Target, a DUF1540 domain-containing protein from Clostridia: MGNLNCNAASCMHNCDNQCCLNSICVEGSLACQCDETCCSDYEHQKHGSTNMCHIPKDSLTISCQATNCIYNTNKKCDADHVDISGIKAVTENDTVCTTFQARG

Starting nanobody (VHH): EVQLLESGGGEVQPGGSLRLSCAASGFIYRKDYMSWYRQAPGKQREWVSTIAYSGGAAYAESVKGRFTISRDNAKNTLYLQMSSLRAEDTAVYYCAKTKIKGSDYSVSDVDYWGQGTLVTVKP

In silico complex, binder last:
Amino acid sequence: MGNLNCNAASCMHNCDNQCCLNSICVEGSLACQCDETCCSDYEHQKHGSTNMCHIPKDSLTISCQATNCIYNTNKKCDADHVDISGIKAVTENDTVCTTFQARG
Amino acid sequence: EVQLLESGGGEVQPGGSLRLSCAASGFIYRKDYMSWYRQAPGKQREWVSTIAYSGGAAYAESVKGRFTISRDNAKNTLYLQMSSLRAEDTAVYYCAKTKIKGSDYSVSDVDYWGQGTLVTVKP
């Protein structure tokens, strides 16, 4: 369980830079740097699609395929705080886990 | 709109080497993985190797230590250096553009396939 900040305001799960999902997955099994990661649970918000329960979570389960990240333990993220960047995102590939840090 | 064209296949003796190339045209995102798959006669298409834009790579157990995947991002070209070839390596080899999702390298993750190039290892 970890704290999440996400600036992908175009995501239908985003509320005030927080996430309404109980869990997310960060992809990038071969990532060597943060821009090779993404949030696979990103979902572009369509205009007129407003029937959502938007309860932002203080913490959530973060799964991660980026096993080269120092915070990755058995494909789970141990970081106390995770930042997802995606200000101009229109697809999940436009998102980045900026907390990612490659092992030495 | 992405086109993938393999080359470099041919006939080789056991223990020999070949280098496959895949020229990509069209738009390839920096986060797209490039992969090699192969299909032996009468068998399912199986994953061989995948490489990320920055060079991080993974290999099927059956080819580890014998095959090396690489890419030249400036030329938009993918390579597979095959060494110590065996009869079981005989197959049509396919270049593929794949999603960065997961780590099981399923064929369902492939966005675009090439036409294939035949590699035959003669007994």
């Amino acid at each position: 369980m970890g704290n999440l900040n996400c600036n992908a305001a175009s995501c239908m799960h985003n509320c005030d830079n927080q996430c309404c999902l109980n869990s997310i997955c960060v992809e990038g099994s071969l990532a060597c740097q943060c821009d090779e990661t993404c949030c696979s649970d990103y979902e572009h918000q369509k205009h007129g699609s407003t029937n959502m329960c938007h309860i932002p979570k203080d913490s959530l389960t973060i799964s991660c395929q980026a096993t080269n990240c120092i915070y990755n333990t058995n494909k789970k993220c141990d970081a106390d705080h995770v930042d997802i960047s995606g200000i101009k995102a229109v697809t999940e590939n436009d998102t980045v886990c900026t907390t990612f840090q490659a092992r030495g | 709109e992405v086109q993938l064209l393999e080359s470099g296949g041919g006939e080789v003796q056991p223990g020999g080497s070949l280098r496959l190339s895949c020229a990509a045209s069209g738009f390839i995102y920096r986060k797209d993985y490039m992969s090699w798959y192969r299909q032996a006669p009468g068998k399912q298409r199986e994953w061989v190797s995948t490489i990320a834009y920055s060079g991080g790579a993974a290999y099927a157990e059956s080819v580890k230590g014998r095959f090396t995947i690489s890419r030249d991002n400036a030329k938009n070209t993918l390579y597979l250096q095959m060494s110590s070839l065996r009869a079981e390596d005989t197959a049509v080899y396919y270049c593929a553009k794949t999603k960065i999702k997961g780590s099981d390298y399923s064929v369902s993750d492939v966005d675009y396939w090439g036409q294939g190039t035949l590699v035959t290892v003669k007994p």

The site was mostly loop, taking in target E27 to L30, C32, Q33, T37, C38, Q65, K75, T95 and V96, along with helical D35, E36 and N93. Numbering is sequential along each chain, with no antibody scheme applied. All structures and outcomes here were computed predictions of binding, and none was measured.

At the start, binder K31 in CDR1 hydrogen-bonded to the backbone of target T37, N93 and T95, and binder Y33 to that of target S29 and L30. Binder Y33, T50 and A52 rested against target L30, while S54 in CDR2 hydrogen-bonded to target E36. In CDR3, I100 lay against target E27 and C38, the G102 backbone bonded to target E27 and S29, and S103 bonded to target K75. Every substitution below was in the binder, and each mutant was compared with its parent, the best design up to then.

I100F left the modelled interface about the same. The isoleucine had touched target E27 and C38, and the larger ring reached G28 and T37 as well. Covering more surface brought no evident benefit, and the starting design remained the parent.

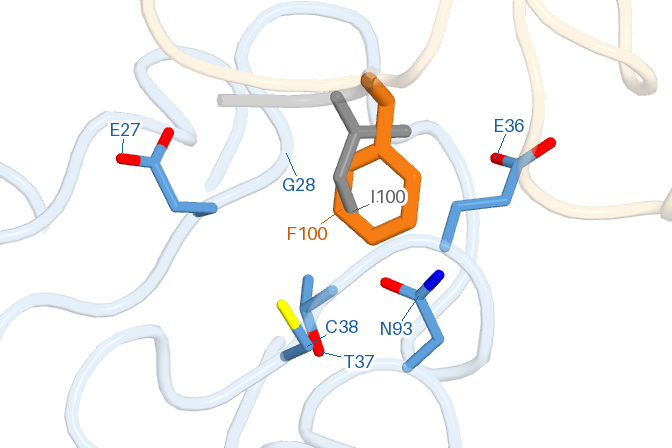
I100F, with the old side chain in gray, the new one in orange, and target residues including E27, G28, T37 and C38 in blue. Dashes in these pictures mark polar contacts in a single prediction; only those that persist from model to model count as bonds in the text.

G56H, in CDR2, also made little difference and was not kept. Glycine had only grazed target L30 and C32, whereas histidine settled against C32. There was apparently room for a side chain here, though this one earned nothing.

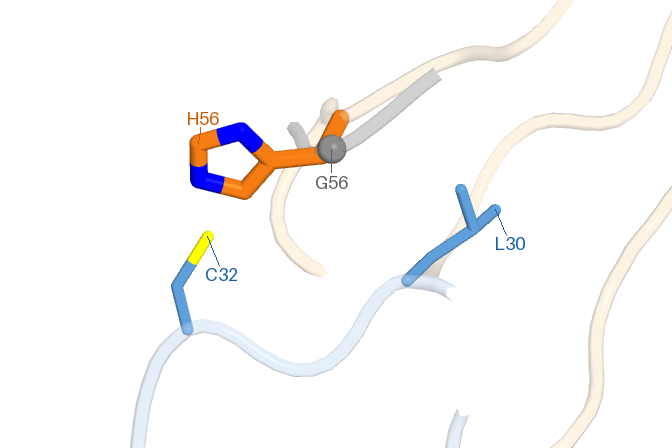
G56H beside target L30 and C32.

With G56W, the modelled interface deteriorated sharply. The mutant could not be placed reliably on the target, leaving no new contacts to inspect. Since histidine had been tolerated, the bulkier indole may have exceeded the space near target L30 and C32.

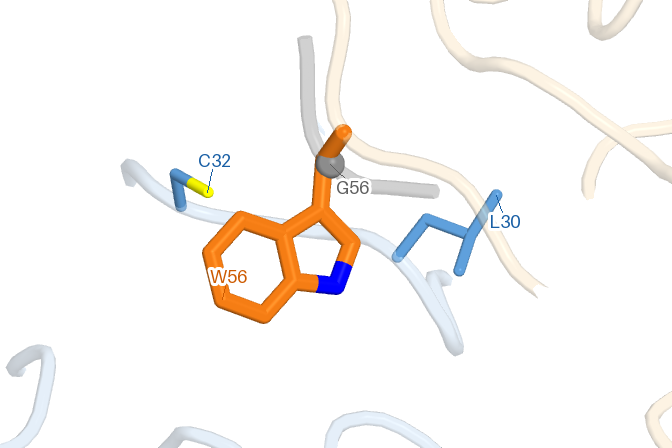
G56W with target L30 and C32.

Combining Y53I, I100L and S103E made the modelled interface deteriorate. Binder position 53 stayed marginal to target E36, leucine kept the contacts of I100 and added target G28, and E103 replaced a hydrogen bond to target K75 with a salt bridge. These reasonable-looking contacts did not explain the loss, and no single substitution could be blamed.

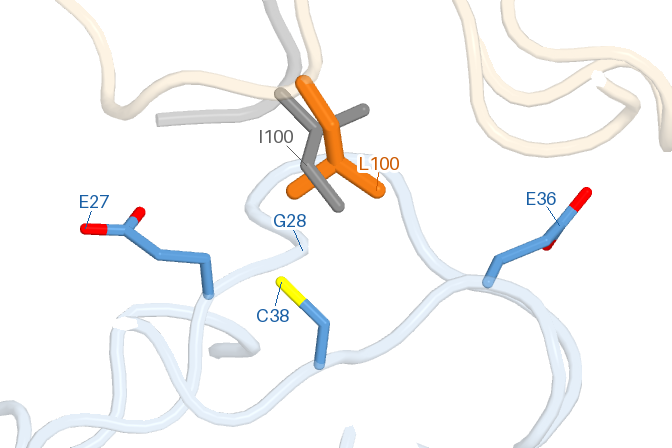
I100L near target E27, G28, E36 and C38.

A57T had essentially no effect on the modelled interface, so the parent stood. Threonine, like alanine, only brushed target L30, and its hydroxyl found no steady partner on the target.

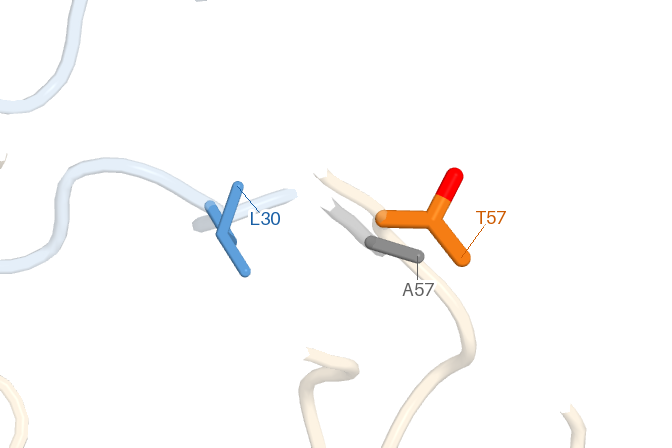
A57T next to target L30.

The mutant carrying T50V, I51L and Y105P gave a poorer modelled interface, with no dependable pose. In the parent, binder T50 had leaned on target L30, while I51 and Y105 had skimmed the same loop. Losing the threonine hydroxyl or constraining CDR3 with proline might have mattered, but the effects were not separable.

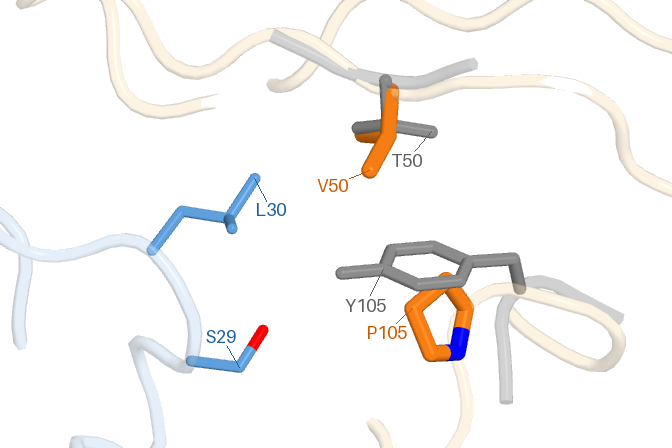
T50V and Y105P around target S29 and L30.

A52G and S54G together improved the modelled interface, and this mutant became the parent. Binder position 52 drew back from target L30, position 54 lost its hydrogen bonds to target E36, and binder K101 gained contact with target S40. The local losses did not account for an improvement. Two glycines may have let CDR2 sit more comfortably, although neither was tested alone.

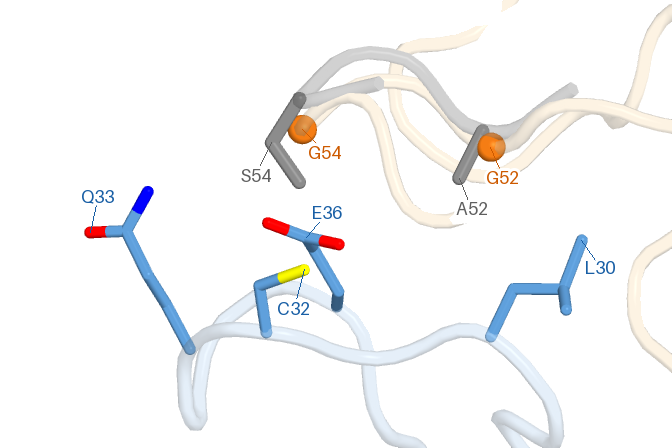
S54G and A52G with target L30, C32, Q33 and E36.

Adding A57T, I100P and D109R improved the modelled interface again, and all three were carried forward. Binder T57 remained peripheral to target L30, R109 had no lasting target contact, and P100 only grazed target E27, where isoleucine had pressed on E27 and G28. Elsewhere, binder K31 gained packing against target E36 and T37, the G102 backbone regained its bond to target S29, and K101 lost its packing against target E27 and S40. Proline may have shaped CDR3 favorably, or the extra positive charge may have suited this acidic site, but neither idea was isolated.

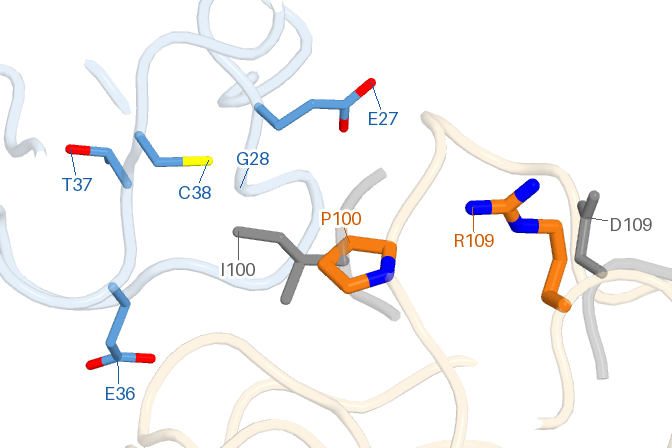
I100P and D109R, shown with target E27, G28 and E36 to C38.

D32Y with K101H caused a large deterioration, and no trustworthy pose emerged. Binder D32 had made no steady target contact and K101 had only brushed target E27, so the old contacts offered little explanation. One possibility was a disturbed CDR1, since D32 sat between the heavily engaged K31 and Y33.

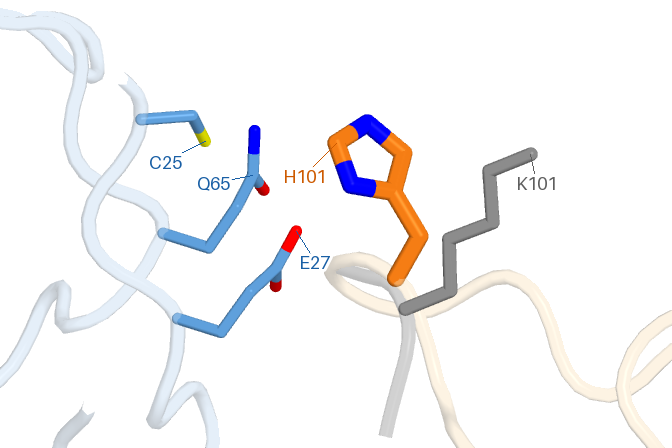
K101H near target C25, E27 and Q65.

Pairing Y33L with G56W likewise made the modelled interface far worse and left the pose uncertain. Binder Y33 had covered target L30 while hydrogen-bonding to S29 and the backbone of both, bonds that a leucine side chain cannot make. However, G56W alone had been very damaging in an earlier parent, so the cost of losing the tyrosine remained unknown.

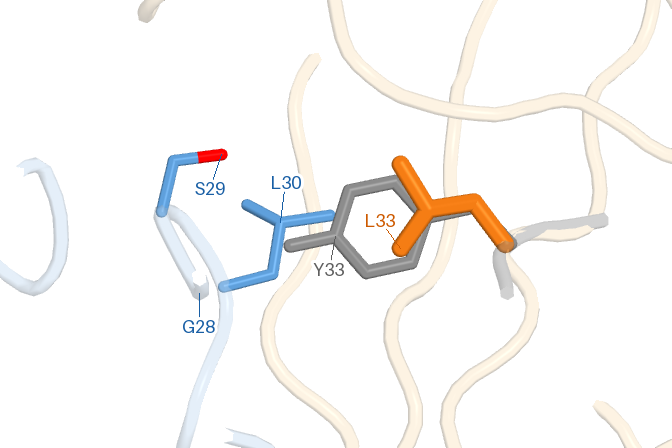
Y33L laid onto the earlier design's pose, with target G28, S29 and L30.

Y29S, in CDR1, improved the modelled interface and was kept in the new parent. The binder's tyrosine had lain against target N93, which serine scarcely reached. Binder Y53 now packed against target E36, while K31 lost its packing against target T37. Removing the ring perhaps let the neighboring loops settle better, so an existing contact was not necessarily a useful one.

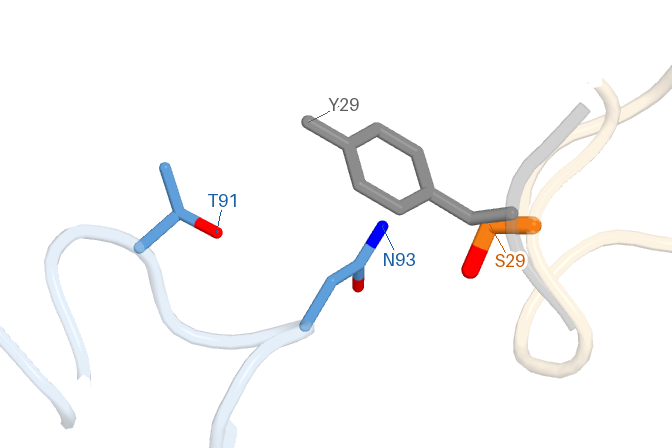
Y29S beside target T91 and N93.

After I51H, the modelled interface was much as before, and the parent was retained. Both side chains made only glancing contact with target L30. Binder K31 recovered its packing against target T37, to no clear advantage.

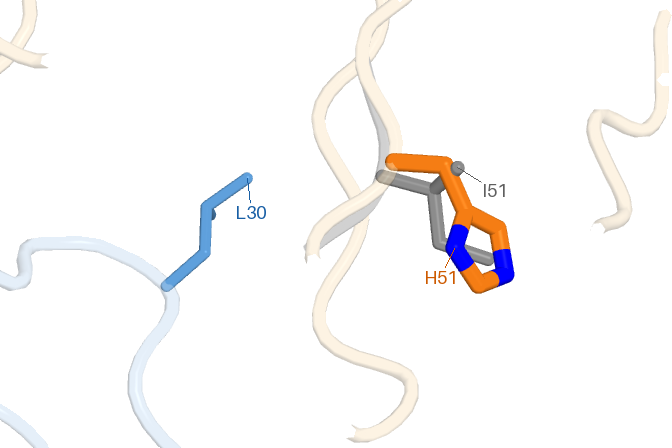
I51H with target L30.

The modelled interface deteriorated with G102Y. Glycine had hydrogen-bonded through its backbone to target E27 and S29, and tyrosine traded those bonds for contact with target Q65. Binder Y33 also lost a hydrogen bond to target S29. A side chain here probably hindered the close approach of the CDR3 backbone.

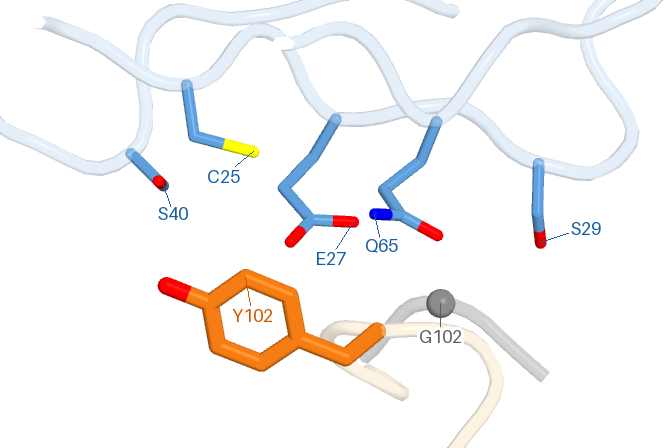
G102Y among target residues including E27, S29 and Q65.

R30Y also set the modelled interface back. The binder's arginine had formed a salt bridge with target D35, whereas tyrosine simply lay against D35 and E36. A neutral ring was presumably a poor replacement for a positive charge beside these carboxylates.

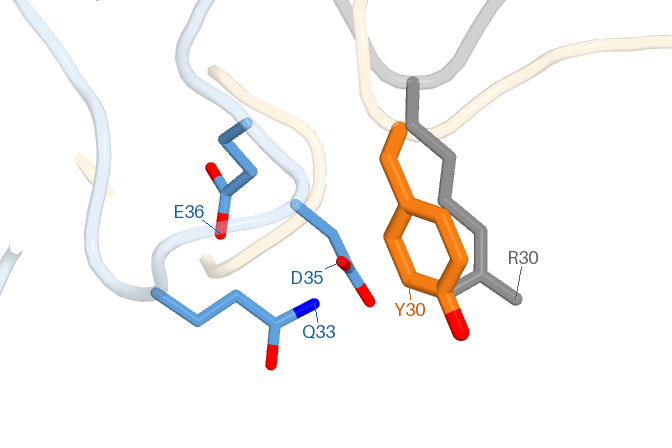
R30Y facing target Q33, D35 and E36.

G102E led to a deterioration as well. Glutamate kept the backbone bond to target E27 and reached Q65, but lost the bond to S29 and put its negative charge close to E27. Binder Y33 again lost a hydrogen bond to target S29. Repulsion may have contributed, but the similar result with neutral tyrosine suggested that losing glycine was the shared problem.

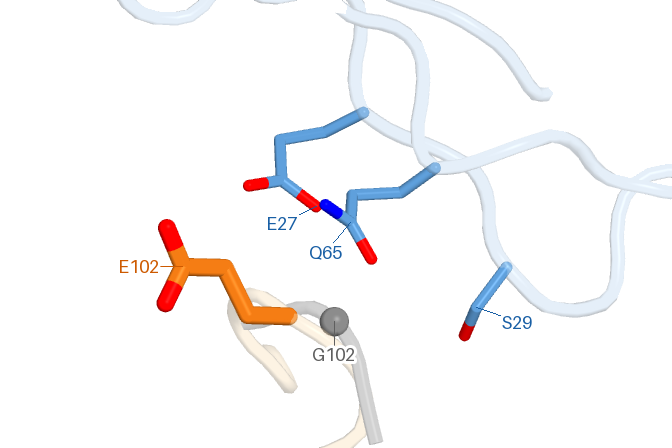
G102E with target E27, S29 and Q65.

With I51V, G52P and G54L together, the modelled interface deteriorated severely and no reliable pose was found. Binder positions 51 and 52 had been marginal to target L30, while G54 in this parent made a backbone hydrogen bond to target E36. Proline and leucine may have ruled out a CDR2 shape that the glycines allowed, though their shares could not be assigned.

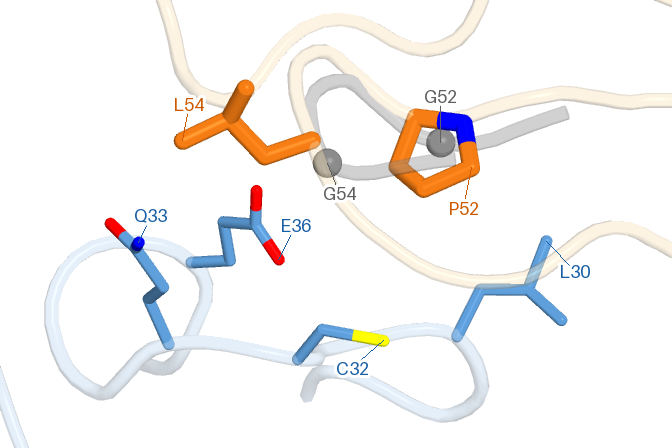
G54L and G52P near target L30, C32, Q33 and E36.

G54E alone produced a steep deterioration. The backbone bond to target E36 disappeared, glutamate found no steady contact, and the binder shifted. Binder R30 lost its salt bridge to target D35 and K31 came away from D35 and E36. New contacts from binder Y33 to target E36 and from binder A58 to target L30 did not compensate. Added bulk and negative charge beside an acidic patch were plausible causes.

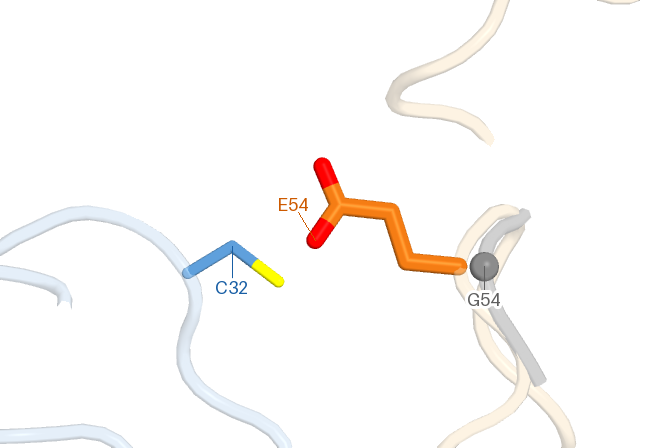
G54E near target C32, with the old binder laid onto the new pose.

The best design overall was the parent established by Y29S. It carried Y29S, A52G, S54G, A57T, I100P and D109R, and its modelled interface was confidently placed and greatly improved over the start.

Final sequence: EVQLLESGGGEVQPGGSLRLSCAASGFISRKDYMSWYRQAPGKQREWVSTIGYGGGTAYAESVKGRFTISRDNAKNTLYLQMSSLRAEDTAVYYCAKTKPKGSDYSVSRVDYWGQGTLVTVKP

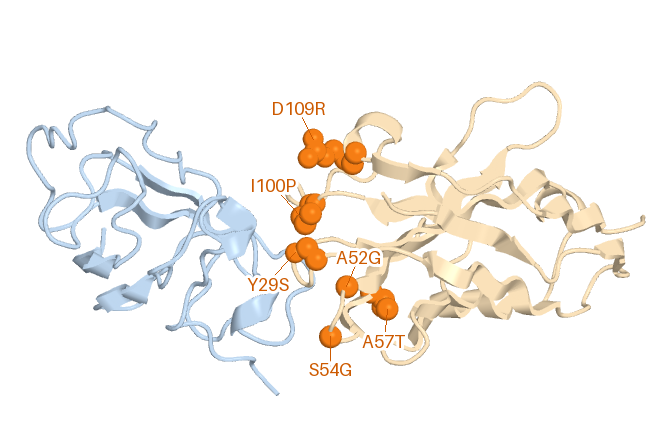
The whole final complex, with the target in pale blue, the binder in pale orange and side chains that differ from the start as orange spheres.

For this target, the predictions favored positive side chains at the acidic helix and hydrogen bonds to exposed backbone. Binder R30 paired with target D35, and binder K31 lay along target D35, E36 and N93 while bonding to the backbone of T37, N93 and T95. At target S29 and L30, binder Y33 supplied both an aromatic surface and hydrogen bonds, with T50 also against L30. The case for K31, Y33 and T50 rested mainly on contacts, since none was changed alone.

The predictions also favored glycine where the binder's own backbone made the bonds, with G54 at target E36 and G102 at target E27 and S29. A small residue at binder position 29 did better than tyrosine, with Y53 then lying against target E36. They argued against tyrosine or glutamate at binder position 102, glutamate at 54, tryptophan at 56, and trading the charge of R30 for aromatic packing.